Engineer: The target is an inhibitor I9 domain-containing protein from Sordariomycetes: MPTYIVTCKDDASPEQVESAKQHAKDQGGKITHEYSLIKGFAVEYPSDAVQTLESHEHVKAVEADQEVRTQ

The starting nanobody, numbered sequentially, is: QVQLVESGGGMVQPGGSLRLSCAASGFISDIHMESWVRRAPGKGPEWVSTIFIRSGFISYADSVKGRFTISRDNAKNTLYLQMNSLKPEDTALYYCATEDAYHHHAEDHWGQGTQVTVSS

Co-folded model of the target and the binder:
């Protein structure tokens, strides 16, 4: 499963950030990192289900955590 | 140990521009993120912007989106924040910070901050 960076809306409460993390886990995602400097987390998540995460009411953005340069 | 040194702060009129720099030295992980966080007088920290070094993914706080641009020079290990259309509410001590690859924030690294004052 690819890793995605999920950022939550600026006005998201800690409980709302937890709600987004729980949603990702309920869909079979695995949280790989919980950020302290930004409201967000990294998650291994099914690529065909990423829309369910992007559409979550407290999520601002979902981006693939992949190197932009050729490996 | 990573060390972070901010510079480029100053006094500017509303509508003005500043560019902040954050020079990083020491051992830098290939996988980490770098952020700008600001603290206005009497307020707690407010996240401003983050860049993820490996992917180049960038996120902004809504309050600065469209006015601030984060960027990085990987060869110099230097983070930048271009601040345009500055407002009095942007007045704060601006820190650069990084978070290591572990899943907890026990190893946050912060600079000393650079002051930005927006006043007529």
């Amino acid at each position: 499963m690819p890793t995605y960076i999920v950022t939550c809306k600026d006005d998201a409460s800690p409980e709302q950030v937890e709600s987004a993390k729980q949603h990702a886990k309920d869909q079979g995602g695995k949280i790989t990192h919980e950020y302290s400097l930004i409201k967000g987390f990294a998650v291994e998540y099914p690529s065909d289900a990423v829309q369910t995460l992007e559409s979550h009411e407290h999520v601002k953005a979902v981006e693939a955590d992949q190197e932009v340069r050729t490996q | 140990q990573v060390q972070l040194v901010e510079s480029g702060g100053g006094m500017v009129q509303p509508g003005g521009s500043l560019r902040l720099s954050c020079a990083a030295s020491g051992f830098i992980s290939d996988i980490h993120m770098e952020s700008w966080v600001r603290r206005a007088p009497g307020k707690g920290p407010e996240w401003v912007s983050t860049i993820f070094i490996r992917s180049g993914f960038i996120s902004y706080a809504d309050s600065v989106k469209g006015r601030f641009t984060i960027s990085r020079d990987n060869a110099k290990n230097t983070l930048y924040l271009q601040m345009n259309s500055l407002k009095p509410e942007d007045t704060a001590l601006y820190y650069c910070a990084t978070e290591d690859a572990y899943h907890h924030h026990a190893e946050d690294h912060w600079g000393q901050g650079t002051q930005v004052t927006v006043s007529s």

Analyst: Every structure and effect on binding here is computed from a model of the interface, not measured.

Engineer: Where does the binder land with threonine 50 to glutamine, serine 55 to lysine and serine 59 to glutamate?

Analyst: Far below the start in predicted binding, so the start remains our template. The small originals graze the target around Ile38, Ala64 and Lys60. Longer replacements may crowd those spots, but the variant has no reliable pose to inspect.

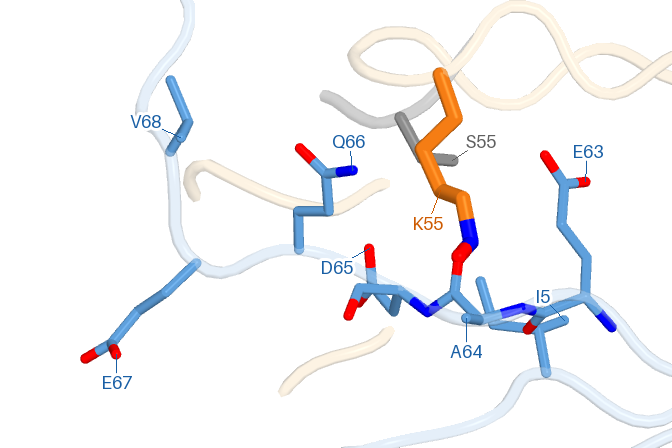
Serine 55 to lysine near target Ile5 and Glu63 through Val68, with the old side chain gray, the new orange and the target blue. Dashes in these pictures mark polar contacts in a single prediction; the discussion ignores those that don't recur across predictions.

Engineer: Do serine 35 to isoleucine, phenylalanine 52 to tyrosine and histidine 103 to tyrosine raise affinity?

Analyst: No, predicted affinity falls, and the placement becomes uncertain. Binder Ser35 rests against target Leu37, and Phe52 against Ile5 and Tyr35. Extra bulk or a buried hydroxyl may fit this hydrophobic patch poorly.

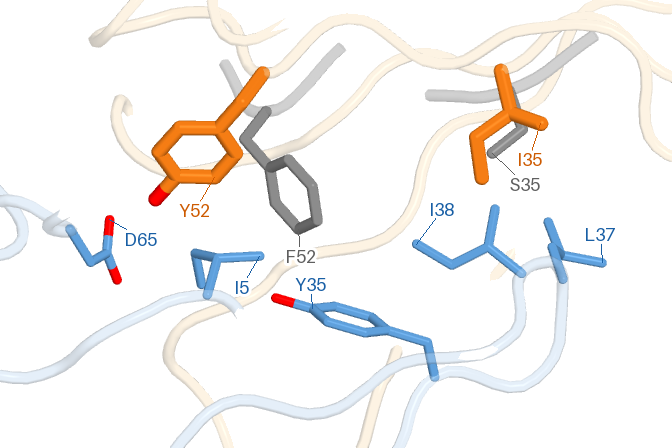
Phenylalanine 52 to tyrosine and serine 35 to isoleucine, near target Ile5, Tyr35 and Leu37.

Engineer: Arginine 54 to asparagine with phenylalanine 57 to methionine: gain, loss or wash?

Analyst: A predicted loss, without a dependable pose. Binder Arg54 lies along target Gln66 and Glu67, while Phe57 covers Ile5 and Glu63. Shortening one and removing the other's ring probably sacrifices packing.

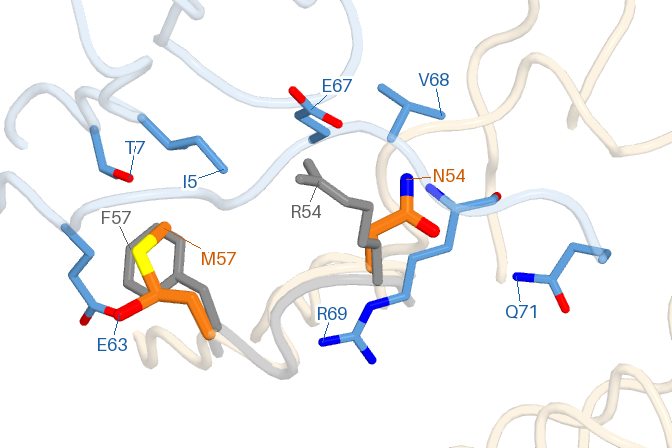
Arginine 54 to asparagine and phenylalanine 57 to methionine, near target Ile5, Glu63 and Glu67.

Engineer: Should isoleucine 28 to threonine with serine 55 to asparagine keep, gain or lose binding?

Analyst: It is expected to gain, and becomes the template. Binder Ser55 only brushes the target, whereas asparagine's longer amide hydrogen-bonds to the backbone of target Ala64. That is the likelier contributor, since position 28 makes no stable contact either way, but neither change is isolated.

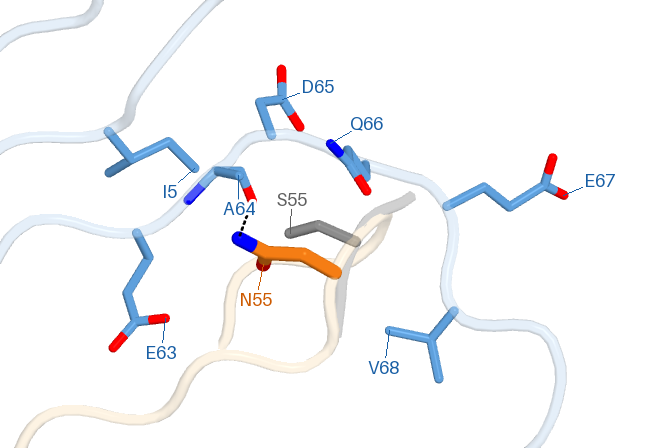
Serine 55 to asparagine, near target Ala64, Asp65 and Gln66.

Engineer: Would aspartate 100 to glycine, tyrosine 102 to asparagine and aspartate 108 to leucine disrupt binding?

Analyst: Yes, modelled binding weakens. Binder position 108 trades a hydrogen bond to target Ser36 for packing against Leu37. Elsewhere, binder Arg54 loses target Glu67, and binder Tyr60 loses its backbone hydrogen bond to Lys60. Perhaps glycine loosens CDR3 and shifts the fit.

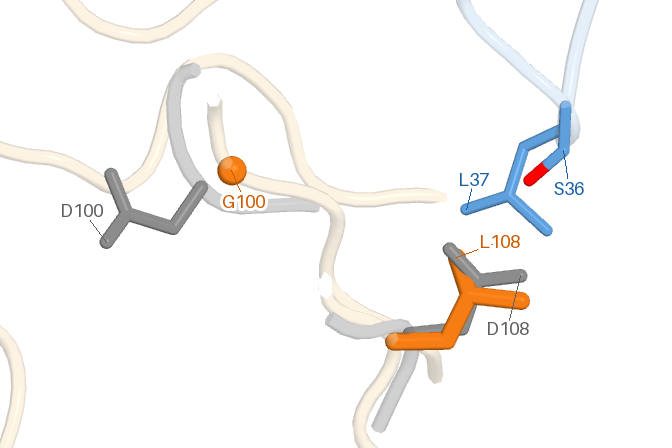
Aspartate 108 to leucine and aspartate 100 to glycine, with target Ser36 and Leu37.

Engineer: Where do threonine 98 to phenylalanine, glutamate 99 to tryptophan and alanine 101 to serine leave us?

Analyst: Far below the template in the prediction, with no trustworthy placement. Binder Glu99 lies against target Tyr35 and hydrogen-bonds to Ser36, including its backbone. Tryptophan cannot accept those bonds as a carboxylate does, and two new aromatic side chains may overcrowd the loop.

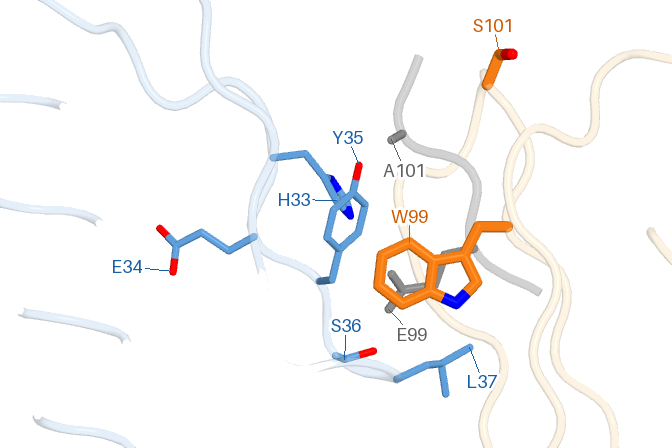
Glutamate 99 to tryptophan and alanine 101 to serine, overlaid on the template's pose beside target His33 through Leu37.

Engineer: Does affinity improve with methionine 33 to phenylalanine, histidine 105 to isoleucine and glutamate 107 to aspartate?

Analyst: No, computed affinity drops sharply. Binder Phe33 touches target Tyr35, Leu37 and Ile38 just as methionine does, and the other two positions make no lasting contact. The contacts don't explain this loss.

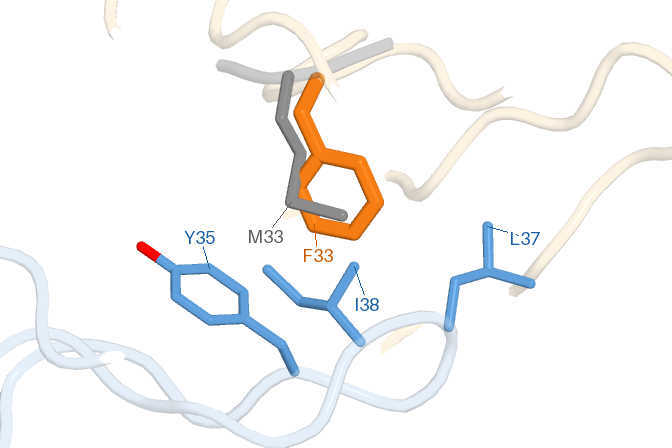
Methionine 33 to phenylalanine, near target Tyr35, Leu37 and Ile38.

Engineer: Quick check on methionine 33 to glutamine, arginine 54 to methionine and alanine 101 to glycine: gain, loss or wash?

Analyst: A modelled loss. Binder Gln33 keeps target Tyr35 but gives up Leu37 and Ile38, which likely suit a polar amide poorly. Packing also thins against target Gln66, His33 and Ala61, although binder Met54 retains the backbone hydrogen bond with Val68.

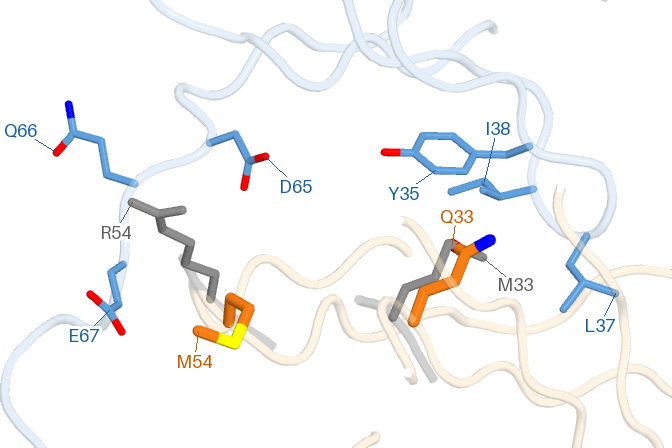
Arginine 54 to methionine and methionine 33 to glutamine, near target Tyr35, Leu37 and Glu67.

Engineer: Is binding kept, gained or lost with methionine 33 to tryptophan, phenylalanine 52 to valine and glutamate 99 to glutamine?

Analyst: A heavy loss is expected, and no clear pose emerges. Binder Phe52 spans target Ile5, Thr7 and Tyr35, which valine is probably too small to do. Tryptophan may also overfill position 33, while position 99 loses its charge.

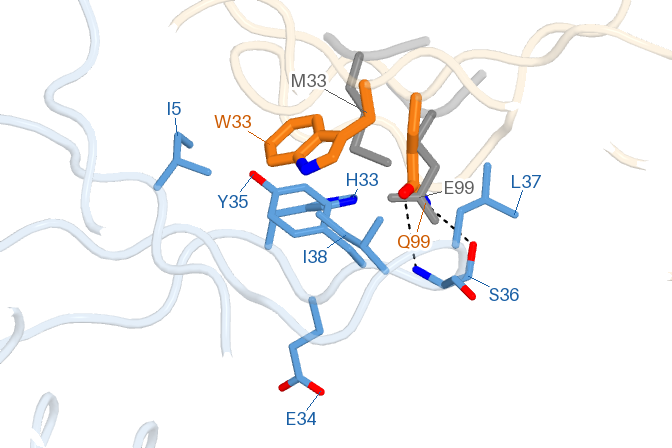
Glutamate 99 to glutamine and methionine 33 to tryptophan, near target Tyr35 through Ile38.

Engineer: Would histidine 32 to arginine with alanine 101 to histidine disrupt binding?

Analyst: Yes, severely, by prediction. Binder His32 hydrogen-bonds to target Tyr35, and Ala101 sits against target His33. Both replacements are larger, but without a credible pose the cause stays open.

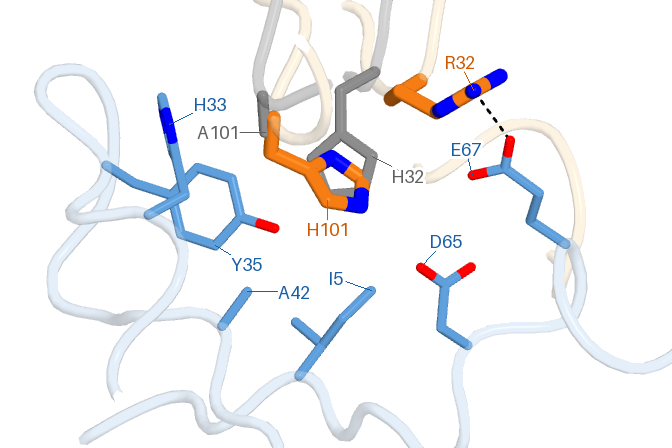
Alanine 101 to histidine and histidine 32 to arginine, near target His33, Tyr35 and Asp65.

Engineer: Where does a variant with arginine 54 to tyrosine, asparagine 55 to histidine and phenylalanine 57 to histidine land?

Analyst: Far lower in modelled binding, with its position unresolved. In the template, this CDR2 stretch hydrogen-bonds to the target backbone at Ala64 and Val68, and Phe57 meets Ala61 and Glu63. Rings at 54 and 55 may spoil that close approach.

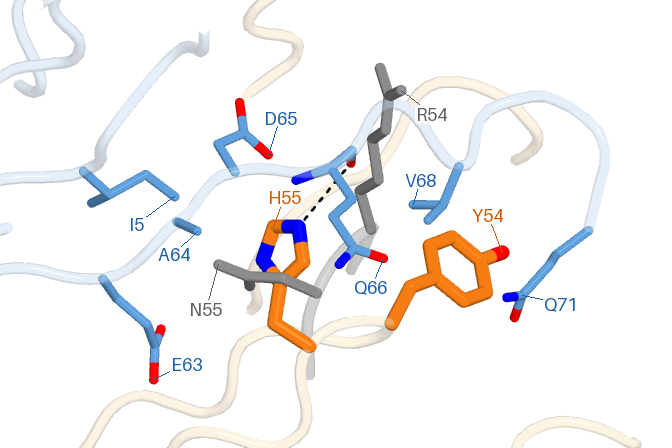
Asparagine 55 to histidine and arginine 54 to tyrosine, near target Ala64, Gln66 and Val68.

Engineer: Do histidine 32 to arginine, methionine 33 to leucine and aspartate 108 to valine increase affinity?

Analyst: Yes, predicted affinity improves, making this the template. Binder Arg32 exchanges a hydrogen bond to target Tyr35 for a salt bridge with Asp65. Leu33 keeps target Tyr35 and Leu37 but not Ile38, and binder Val108 joins in against Leu37. The charge pair and hydrophobic cover may outweigh the hydrogen bonds that positions 99 and 108 lose to target Ser36. Arg32 also appears in a losing variant, so the accompanying changes matter.

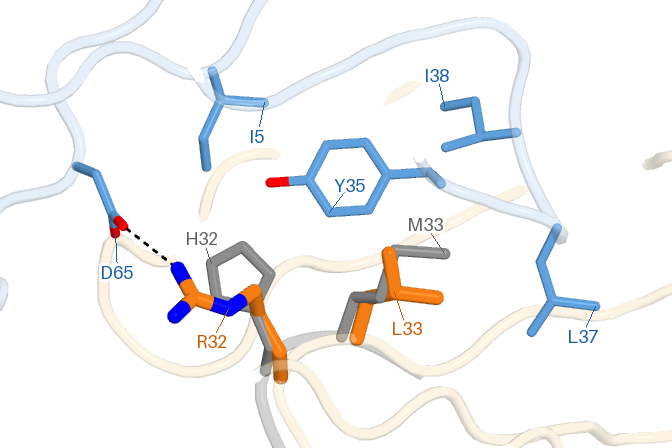
Methionine 33 to leucine and histidine 32 to arginine, near target Tyr35, Leu37 and Asp65.

Engineer: Asparagine 55 to tryptophan, alanine 97 to methionine and threonine 98 to isoleucine: gain, loss or wash?

Analyst: A large computed loss, with no settled pose. The amide that bonds to target Ala64 is gone, and binder Ala97 already touches target Leu37, so methionine may have no room.

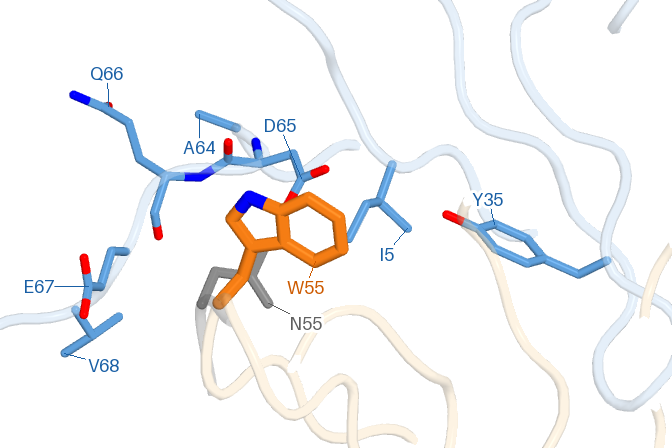
Asparagine 55 to tryptophan, overlaid on the template's pose near target Ala64 through Val68.

Engineer: Should alanine 101 to histidine, tyrosine 102 to serine and alanine 106 to valine keep, gain or lose binding?

Analyst: A gain is predicted, and all three enter the template. Binder His101 adds a hydrogen bond to target His33 and reaches Tyr35, while Ser102 and Val106 make little or no contact. Binder Arg32 also bonds to target His33, and binder Asp62 forms a salt bridge with Lys60. Arg32 and His101 fare badly together in the earlier template, so their value apparently depends on the surrounding sequence.

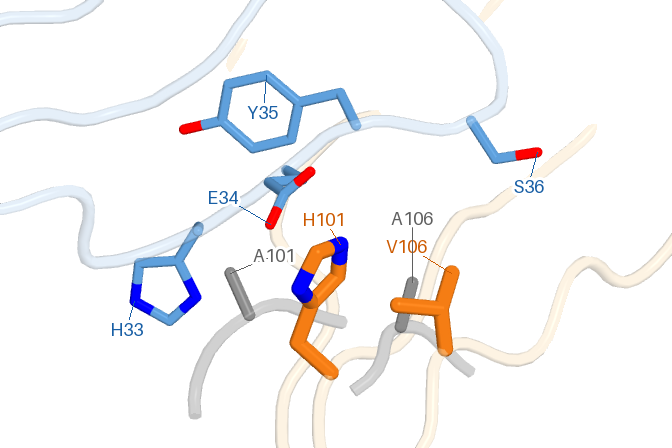
Alanine 101 to histidine and alanine 106 to valine, near target His33 through Ser36.

Engineer: Would asparagine 55 to tyrosine with glutamate 99 to threonine disrupt binding?

Analyst: Yes, predicted binding falls steeply and the pose is unreliable. Both originals hydrogen-bond to the target backbone, Asn55 at Ala64 and Glu99 at Ser36 and Leu37. Tyrosine is probably too bulky for one job and threonine too short for the other.

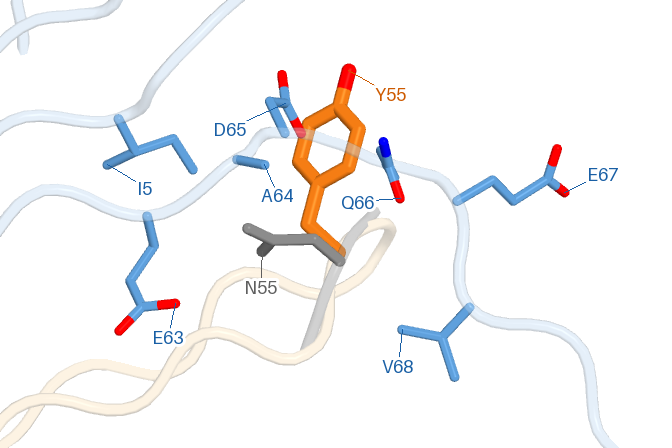
Asparagine 55 to tyrosine, overlaid on the template's pose near target Ala64 and Asp65.

Engineer: Where do serine 29 to glutamate, histidine 104 to glycine and histidine 105 to arginine land?

Analyst: About on par in the prediction, so the template stays. None holds a contact with the target before or after, which fits the lack of effect.

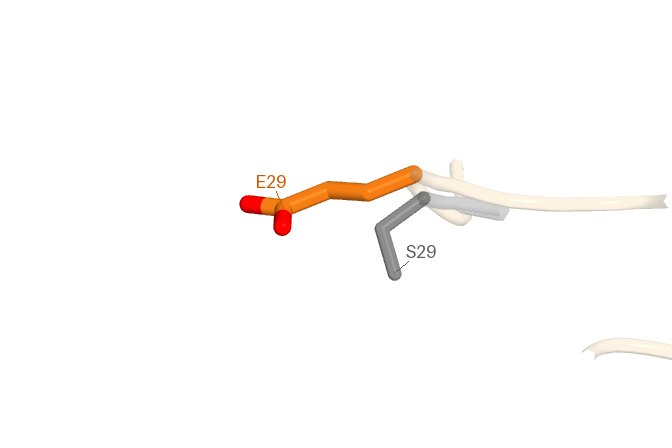
Serine 29 to glutamate, with no target residue near enough to draw.

Engineer: Do glutamate 34 to methionine and isoleucine 58 to lysine raise affinity?

Analyst: Yes, modelled affinity rises, and both carry forward. The contacts don't say why: neither position steadily touches the target, binder Phe57 loses target Ile5, and His101 loses its hydrogen bond to target His33. An indirect effect on loop shape is possible.

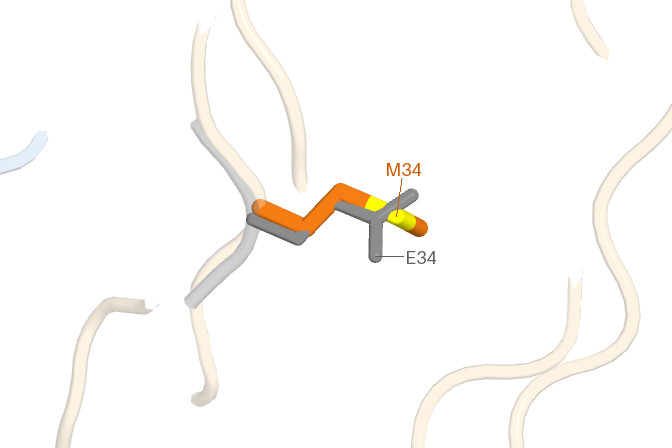
Glutamate 34 to methionine, with no target residue within drawing range.

Engineer: Arginine 32 to leucine with glutamate 99 to isoleucine: gain, loss or wash?

Analyst: A large predicted loss, with no convincing placement. Binder Arg32 hydrogen-bonds to target His33, and Glu99 to the backbone of Ser36 and Leu37. Hydrocarbon side chains cannot replace those bonds, which plausibly explains the drop.

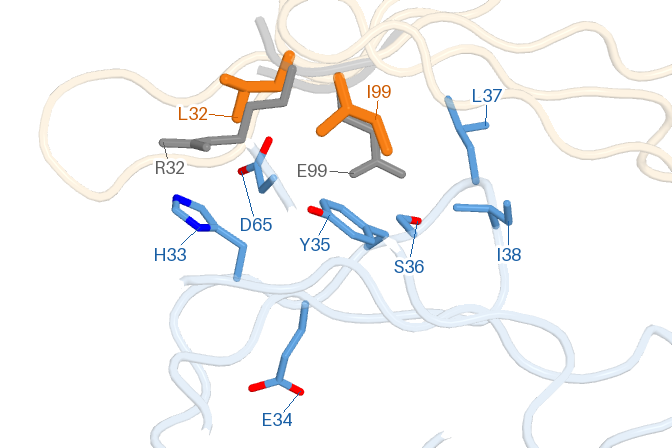
Glutamate 99 to isoleucine and arginine 32 to leucine, overlaid on the template's pose near target His33 through Ile38.

Engineer: Is binding kept, gained or lost with leucine 33 to tyrosine and arginine 54 to tyrosine?

Analyst: It is expected to fall a long way, and the pose is uncertain. Binder Leu33 nestles against target Tyr35 and Leu37, while Arg54 lies along Glu67 and pairs backbones with Val68. Rigid rings may not fit these sites.

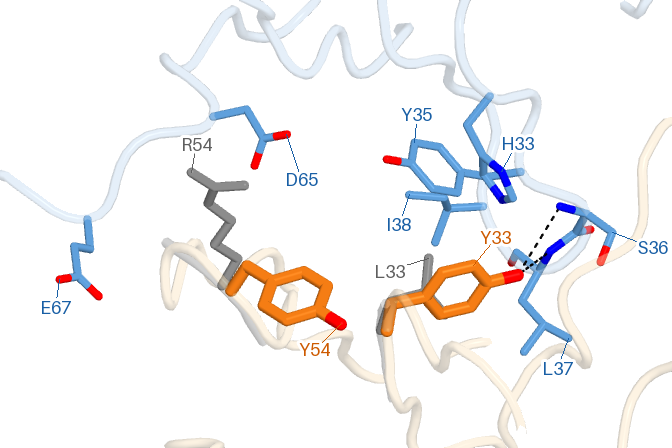
Leucine 33 to tyrosine and arginine 54 to tyrosine, near target Tyr35, Leu37 and Glu67.

Engineer: Which design is best overall?

Analyst: The template carrying Thr28, Arg32, Leu33, Met34, Asn55, Lys58, His101, Ser102, Val106 and Val108. It is predicted to bind far better than the start, with a confidently modelled interface.

Its sequence is: QVQLVESGGGMVQPGGSLRLSCAASGFTSDIRLMSWVRRAPGKGPEWVSTIFIRNGFKSYADSVKGRFTISRDNAKNTLYLQMNSLKPEDTALYYCATEDHSHHHVEVHWGQGTQVTVSS

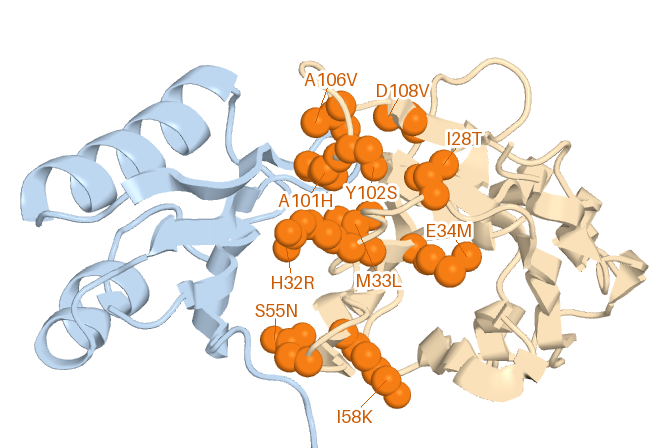
The final complex, with the target pale blue, the binder pale orange and side chains that differ from the start as orange spheres.

Engineer: What does this target want from a binder?

Analyst: The predictions favor a snug, mostly hydrophobic surround for target Leu37 and Ile38. Binder Leu33, Val108, Trp110 and the small Ser35 and Ala97 gather around Leu37. Binder Trp47, Thr50 and Phe52 cover Ile38, with the phenylalanine ring also reaching target Ile5, Thr7 and Tyr35.

Around that patch, they favor polar side chains that reach the target backbone: binder Glu99 for Ser36 and Leu37, and Asn55 for Ala64. The binder's own backbone at Arg54, Tyr60 and Asp62 bonds to target Val68, Lys60 and Asp10. Binder Phe57 lies against target Glu63, and Arg32 and His101 engage target His33, though that pair depends on context.

They disfavor aromatic rings at binder positions 33, 54 and 55, and replacing Glu99 or Phe52. Every such variant loses predicted binding, but each carries several changes, so these are recurring patterns rather than isolated effects.